Q: The target is ATP synthase subunit delta from Solitalea.

Target sequence: MSEIKIALRYAKSLLDLAKEQNNVEEINNDVKLFRDTVKANPQLRAVLANPIISGSDKKAVLHGLFASKMDKVTIAFFDLMINKSRESFLYATSKQFNELYNLLNGIVKAEVVSALALSEGNKQQLVSALEKELNKRVILNAKVNADLIGGFVLTVGDKQFDTTIAKQLNELKKNFMSNDFVAQL

Starting minibinder: DEDDDDDITQEELLEELREEYERISPSYRRVNAKRVLARLLRRVPDPEMYEALFALYKLLEEEDDDDDD

The predicted pose of the binder on its target:
């Protein structure tokens, strides 16, 4: 719990400076690169968490990996977190930044699970319908679960629906089912 | 009322970030990473941390290398 609160405060400061510098998209790309690098190389997080390694050495490691690839704002942010002795929270901070970025940009994540893989046309129709109903950008993740008897299961956002969204999703499911050309398979 | 590490205001944190941003010199930092990792590799007694540092050292070598010096 306290890690999430710290991560959120630092992510907000990064987003706020990125807004001041008019480079939010570049910073979002940098934060994604950091997140992806840690996922592929968990050793980086272990090094950042090690109290024996000095702050100046941790800065040198991060700059060696990232300074040629990232914006000056992002590099300054790494230095800030090290100076505050919060560098072990960098990964959690990168995840909180993604959540703040999505909120800022009106982005909603949706997931569809179907018995058979959806065509790209069906995915685009679903994304377009969701964006029209929600008045927000939608990132759709499609999965297959062959154990479904038929149809699909659609989850929007954090599985939180209000009454308006639930009604609109039900109409969308009816429209999608009647317009879906699954029978052409 | 802001005495511990987490009690600085959000605006004070942003100001500290602005100060770090003004201090940055891009060319200064890329010079030292391999030398730092090599130094740490000589001193670290914990085998798991040695392997972690070595993996990062190899990652920097692959980046390119660098053919020119």
């Amino acid at each position: 719990m306290s890690e999430i609160k710290i991560a959120l405060r630092y992510a907000k400061s990064l987003l706020d400076l990125a807004k001041e510098q008019n480079n939010v998209e570049e910073i979002n790309n940098d934060v994604k690169l950091f997140r992806d690098t840690v996922k592929a190389n968990p050793q980086l997080r272990a090094v950042l968490a090690n109290p024996i390694i000095s702050g100046s050495d941790k800065k040198a490691v991060l700059h060696g990996l990232f300074a040629s690839k990232m914006d000056k704002v992002t590099i300054a942010f790494f230095d800030l977190m090290i100076n505050k002795s919060r560098e072990s929270f960098l990964y959690a901070t990168s995840k909180q930044f993604n959540e703040l970025y999505n909120l800022l940009n009106g982005i909603v994540k949706a997931e569809v699970v179907s018995a058979l893989a959806l065509s790209e046309g069906n995915k685009q129709q679903l994304v377009s319908a969701l964006e029209k109903e929600l008045n927000k950008r939608v990132i759709l993740n499609a999965k297959v679960n062959a154990d479904l008897i038929g149809g699909f299961v659609l989850t929007v956002g954090d599985k939180q629906f209000d009454t308006t969204i639930a009604k609109q999703l039900n109409e969308l499911k009816k429209n999608f089912m009647s317009n879906d050309f699954v029978a052409q398979l | 009322d802001e005495d511990d590490d987490d009690d600085i205001t959000q605006e004070e944190l942003l100001e500290e970030l602005r100060e770090e941003y003004e201090r940055i010199s891009p060319s200064y930092r890329r010079v030292n990473a391999k030398r730092v990792l090599a130094r740490l590799l000589r001193r670290v007694p914990d085998p798991e941390m040695y392997e972690a540092l070595f993996a990062l050292y190899k990652l920097l070598e692959e980046e390119d290398d660098d053919d020119d010096d």

A: All structures and outcomes here are model predictions, untested by experiment.

Q: In the starting binder, our incumbent, E20 touches target A76 and L80 and hydrogen-bonds to N83, close to the like-charged D79. Binder L56 rests on target L44 and V47. Does E20R+L56Y weaken predicted binding?

A: Yes, drastically, and the mutant has no reliable docked arrangement. Arginine might seem to suit target D79, while tyrosine may be too bulky or polar for the patch under position 56, but their effects cannot be separated.

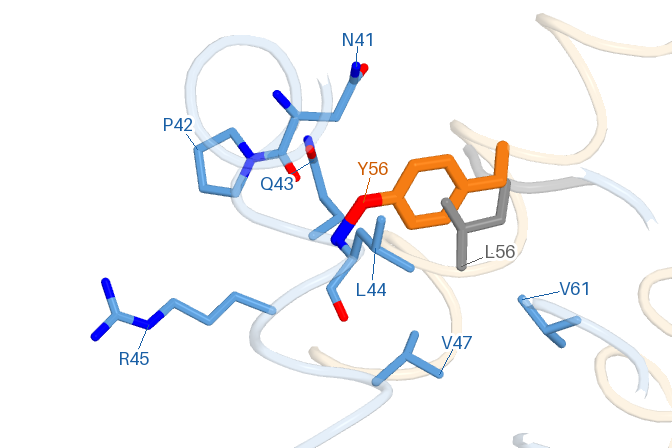
L56Y near target L44 and V47, with the old side chain gray, the new one orange and target residues blue. These views use one predicted model apiece and draw its polar contacts as dashes; the text follows the consensus of the predictions, so the two can differ.

Q: Binder I24 touches target K72, I75 and A76, V36 touches D57 and A60, and L60 touches G64 and L65. Binder R29 has no steady partner. How would you classify predicted binding for I24L+R29M+V36I+L60F?

A: Essentially unchanged, so the incumbent stays. L24 and F60 keep the same partners, and M29 reaches target K72 and I75. I36 retains only A60, and binder E63 loses its salt bridge to target K69. The hydrophobic swaps seem tolerated, though gains and losses could cancel.

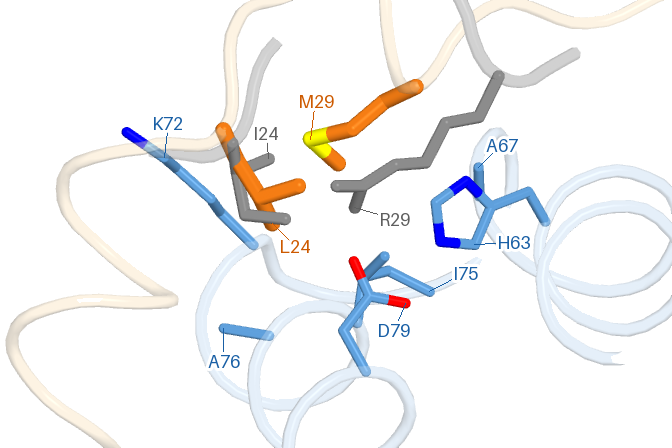
I24L and R29M beside target K72, I75 and A76.

Q: Binder L17, in the first helix, nestles among target S13, L17, A76, F77 and L80, while binder L59 touches target L65. Is L17V+L59F predicted to improve on the incumbent?

A: No, it is a step backward. F59 still meets L65, but V17 no longer reaches S13 or A76. The shorter valine probably underfills this largely hydrophobic site, although L59F may contribute.

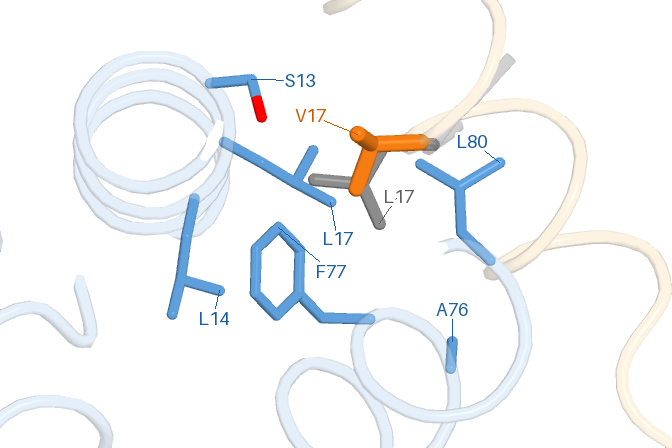
L17V among target S13, L17, A76, F77 and L80.

Q: Imagine E20F+Y21F+R29A+E63F. Binder E20 bonds to target N83, R29 lacks a partner, and E63 pairs with K69. Binder Y21 lies against target L17, Q21, K72 and V73, with hydrogen bonds to Q21 and, through backbone, K72. How would affinity compare?

A: It is predicted to be lower, and the binder shifts. F20 moves to target K72 and I75, F21 keeps only K72, A29 meets H63, and F63 touches L65 and K69. Backbone hydrogen bonds from binder residues 8 to 10 to target R9 vanish. The lost polar links may have helped position the binder.

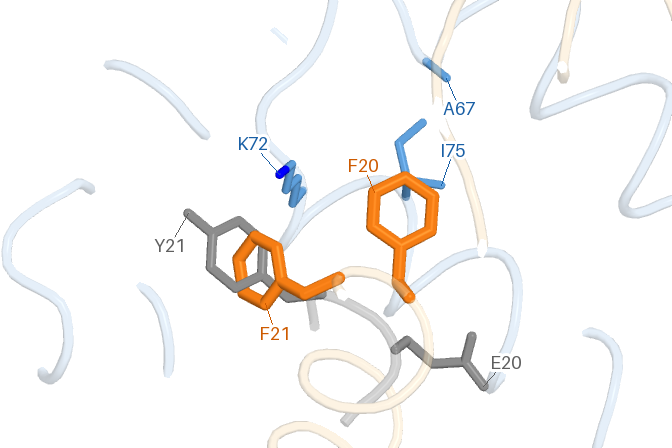
E20F and Y21F near target K72 and I75, with the old binder laid onto the new pose.

Q: Binder Q10 hydrogen-bonds to target R9 and leans on K12, and L56 still covers L44 and V47. Does Q10D+L56E weaken binding?

A: Yes, severely in the prediction, which finds no dependable placement. Aspartate looks compatible with the basic R9 and K12, so my suspicion falls on the charge that E56 brings to a hydrophobic patch. Neither mutation is isolated.

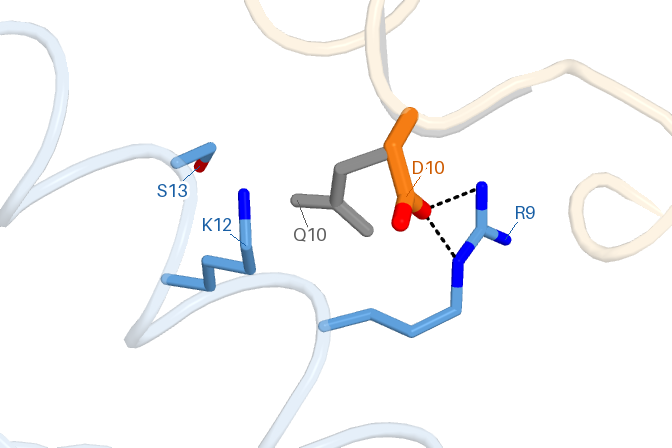
Q10D beside target R9, K12 and S13.

Q: Binder I8 makes a backbone hydrogen bond to target R9, and R29 has no lasting contact. In the third helix, L53 and L56 both touch target V47. Does predicted binding increase, decrease or hold with I8V+R29Q+L53G+L56S?

A: It decreases sharply, and the binding mode becomes uncertain. Glycine and serine remove much of the hydrophobic surface facing V47, and glycine can destabilize a helix. Either could explain the loss, without clearing the other mutations.

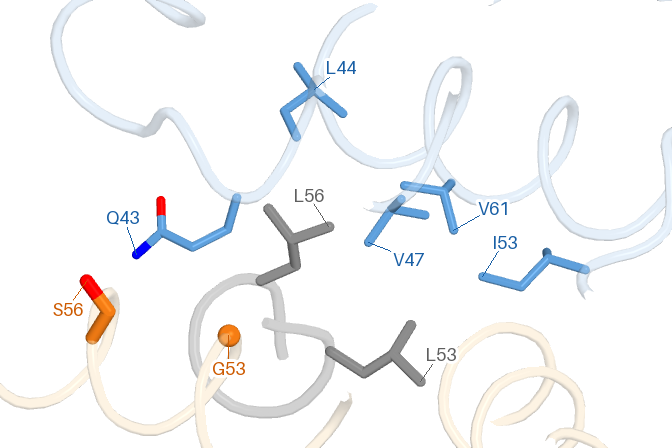
L56S and L53G near target L44 and V47, with the mutant laid onto the earlier design's pose.

Q: Binder L13 touches target R9, Y10 and S13, V36 and L40 touch D57, and L56 sits on L44 and V47. Would L13G+V36D+L40S+L56F be a predicted improvement?

A: No, it fares worse. F56 spreads across target Q43, L44, V47, V61 and L65, and S40 hydrogen-bonds to D57. However, G13 and D36 only graze the target, and binder T9 and Q10 lose hydrogen bonds to R9. Removing the leucine at 13 and placing an acid near D57 may outweigh the new contacts.

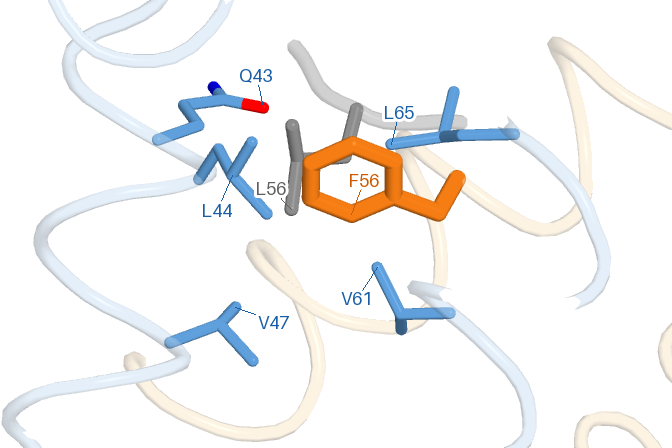
L56F among target Q43, L44, V47, V61 and L65.

Q: Suppose the binder carries R29I+R39Q+M49Y+L56A. Its R29 is unpartnered, R39 forms a salt bridge with target D57, M49 touches A46, V47 and N50, and L56 touches L44 and V47. Where would affinity stand?

A: Below the incumbent's, by prediction. Q39 loses the salt bridge, Y49 keeps only N50, and I29 and A56 merely brush the target. The missing charge pair and thinner coverage of V47 are both plausible causes.

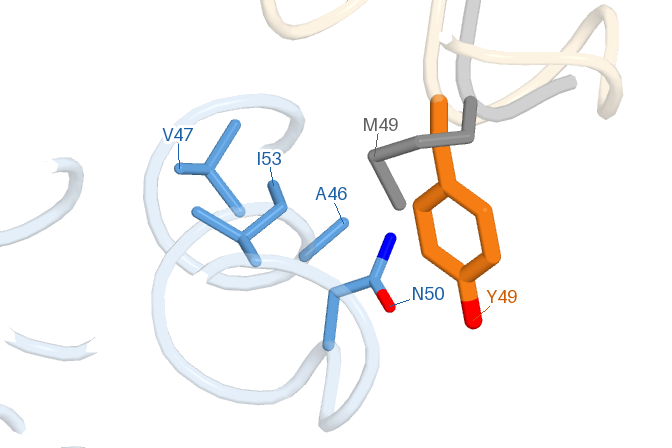
M49Y beside target A46, V47 and N50.

Q: Binder I24, in the loop after the first helix, touches target K72, I75 and A76, and L56 touches L44 and V47. Does I24Q+L56M weaken binding?

A: No, it is predicted to strengthen it, and this mutant becomes the incumbent. Q24 keeps those neighbors and adds a hydrogen bond to target D79, while M56 lies against Q43 and L44. Glutamine may suit a site mixing nonpolar and polar groups, and methionine remains hydrophobic, but the credit cannot be divided.

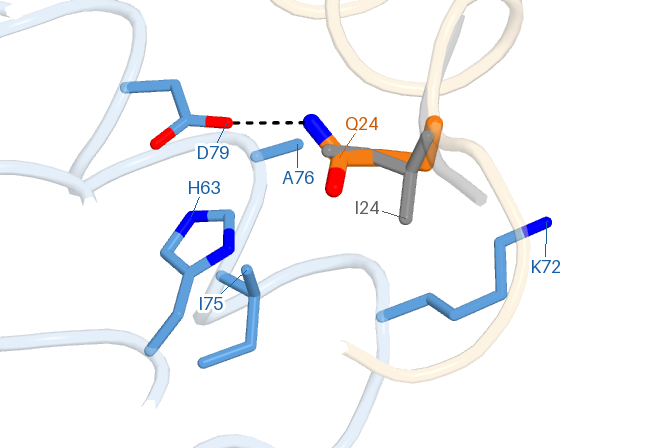
I24Q near target K72, I75, A76 and D79.

Q: Binder S27, in the same loop, has no steady contact, and L53 touches target V47. How do you classify S27P+L53F?

A: Predicted binding increases, and both mutations carry forward. P27 meets target H63 and A67, and F53 reaches I53 as well as V47. Binder Y28 now touches target K59 and makes a backbone hydrogen bond with H63, although Q24 loses its bond to D79. Proline may steady the loop while phenylalanine covers more hydrophobic surface.

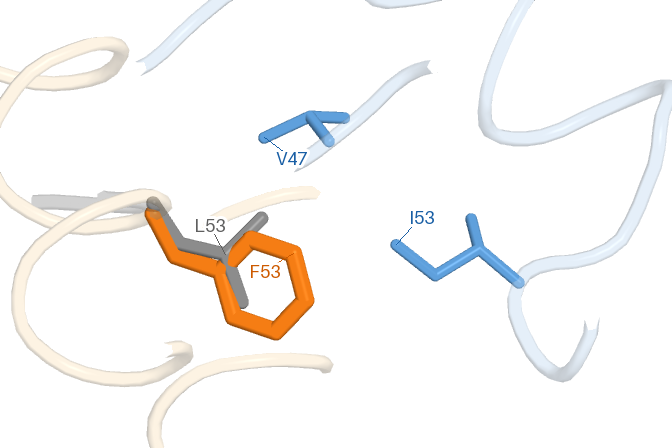
L53F beside target V47 and I53.

Q: Binder E20 hydrogen-bonds to target N83 while touching A76 and the acidic D79. R29 is unpartnered, A52 touches target Q43, and E63 pairs with K69. Is E20Q+R29T+A52N+E63L expected to beat the incumbent?

A: Yes, and it takes over. Q20 keeps the N83 bond and lies against target A76, D79 and L80, plausibly relieving charge repulsion. L63 trades the salt bridge for contact with L65, N52 stays on Q43, and T29 skims G64. Binder Q24 also bonds to the backbone of target K72. The gain belongs to the set.

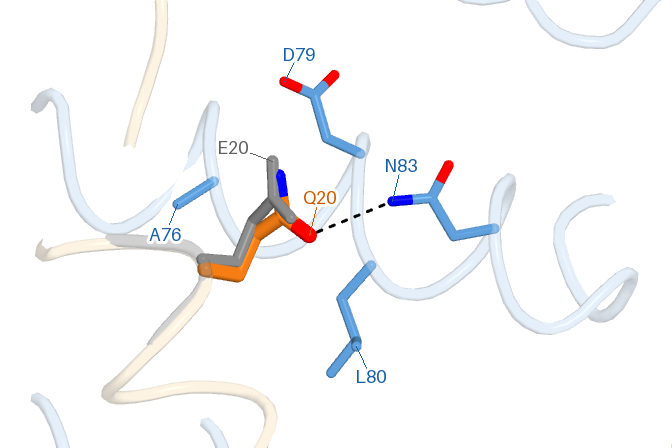
E20Q among target A76, D79, L80 and N83.

Q: Binder Y21 now touches target K72, V73 and A76, and M56 touches Q43 and L44. Picture Y21V+M56L. How would affinity compare?

A: Predicted affinity is comparable, so the incumbent stays. V21 still touches V73 and A76 and makes a backbone hydrogen bond with K72, while L56 adds V47. The aromatic ring at 21 appears dispensable here.

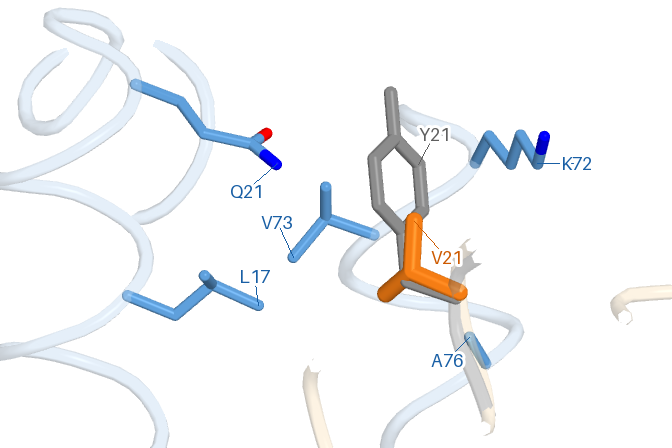
Y21V near target K72, V73 and A76.

Q: Binder I8 bonds through backbone to target R9, and M56 rests on Q43 and L44. Does I8M+M56L weaken binding?

A: No, predicted binding looks unaffected, and neither mutation is kept. M8 preserves the backbone bond, which needs no particular side chain, and L56 again adds V47. Leucine and methionine seem interchangeable at 56, hinting that I24Q mattered more in the earlier pair.

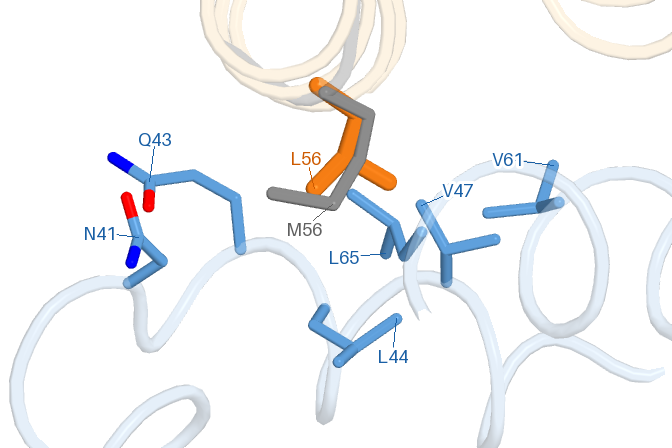
M56L near target Q43, L44 and V47.

Q: Binder I8 and Q10 hydrogen-bond to target R9, Q20 to N83, and Q24 to the backbone of K72. Which way does predicted binding go with I8M+Q10P+Q20E+Q24L?

A: It decreases greatly. M8 keeps its bond, but P10 touches only K12, and binder T9 loses its bond to R9. E20 retains N83 while restoring a negative charge beside D79, and L24 touches K72 and I75 without hydrogen-bonding. Repulsion and lost bonds may add up, though these contacts hardly explain so large a drop.

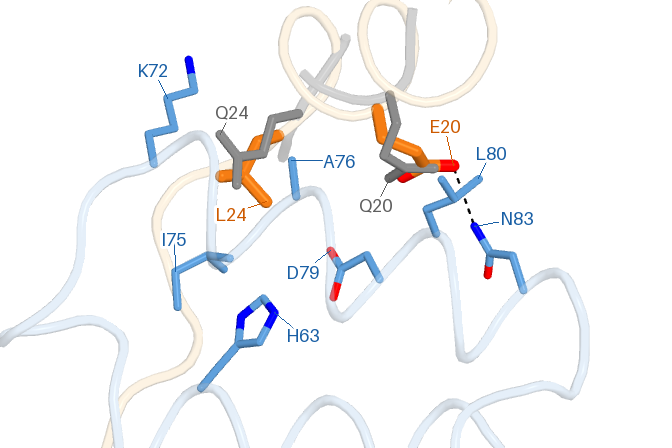
Q20E and Q24L near target K72, I75, D79 and N83.

Q: Binder Q10 bonds to target R9 and touches K12, while the terminal D69 has no steady contact. Is Q10A+D69Q a predicted improvement?

A: No, it is roughly equal and is not adopted. A10 touches only K12, Q69 stays unengaged, and binder T9 loses its R9 bond. Binder D6 gains a backbone bond to target R9 and a salt bridge with R86, perhaps compensating. Losing glutamine at 10 is therefore unlikely to explain the previous mutant's drop by itself.

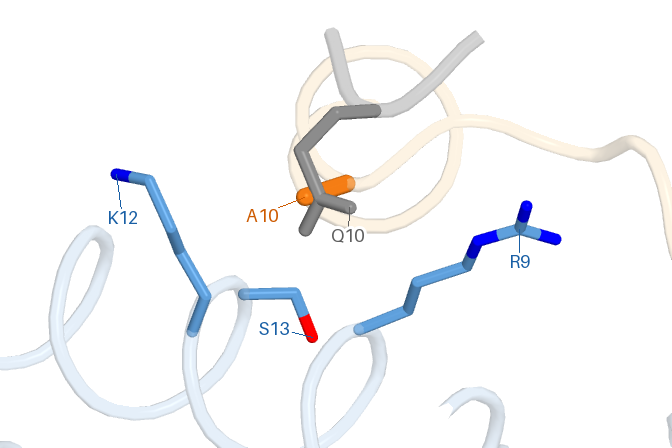
Q10A beside target R9, K12 and S13.

Q: Which design is best overall?

A: The incumbent, carrying E20Q+I24Q+S27P+R29T+A52N+L53F+L56M+E63L. It is predicted to bind far better than the start, with a confidently modelled interface.

Final sequence: DEDDDDDITQEELLEELREQYERQSPPYTRVNAKRVLARLLRRVPDPEMYENFFAMYKLLEELDDDDDD

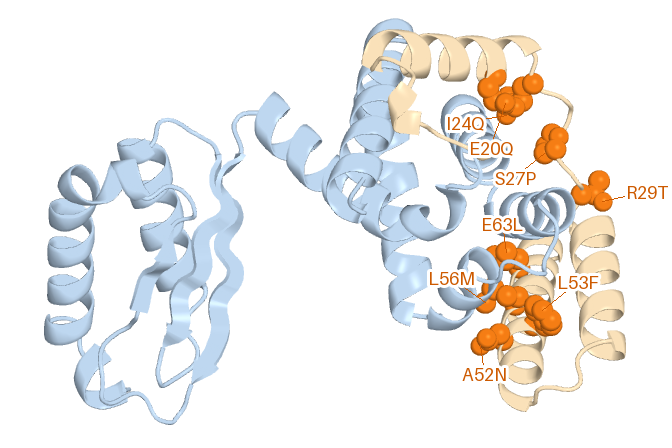
The final complex, with the target pale blue, the binder pale orange and side chains that differ from the start as orange spheres.

Q: What does this target want from a binder?

A: The predictions favor hydrophobic coverage of two regions, though every mutant combines mutations, so each preference is an inference. In the binder's first helix, leucines at 13 and 17 cover target Y10, S13, L17, F77 and L80. In the third, phenylalanine at 53 and methionine or leucine at 56 cover target L44, V47 and I53, with leucines at 59, 60 and 63 against L65.

Around these, the predictions favor neutral hydrogen-bonding glutamines at binder positions 20 and 24, proline at 27 against target H63 and A67, arginine at 39 paired with target D57, and backbone bonds to target R9. Binder positions 8, 10 and 21 tolerate some substitution. The changes to avoid are shrinking 13, 17 or 53, making 56 small, polar or charged, and placing acids beside target D57 or D79. Aromatics at 56 also appear only in mutants predicted to bind worse.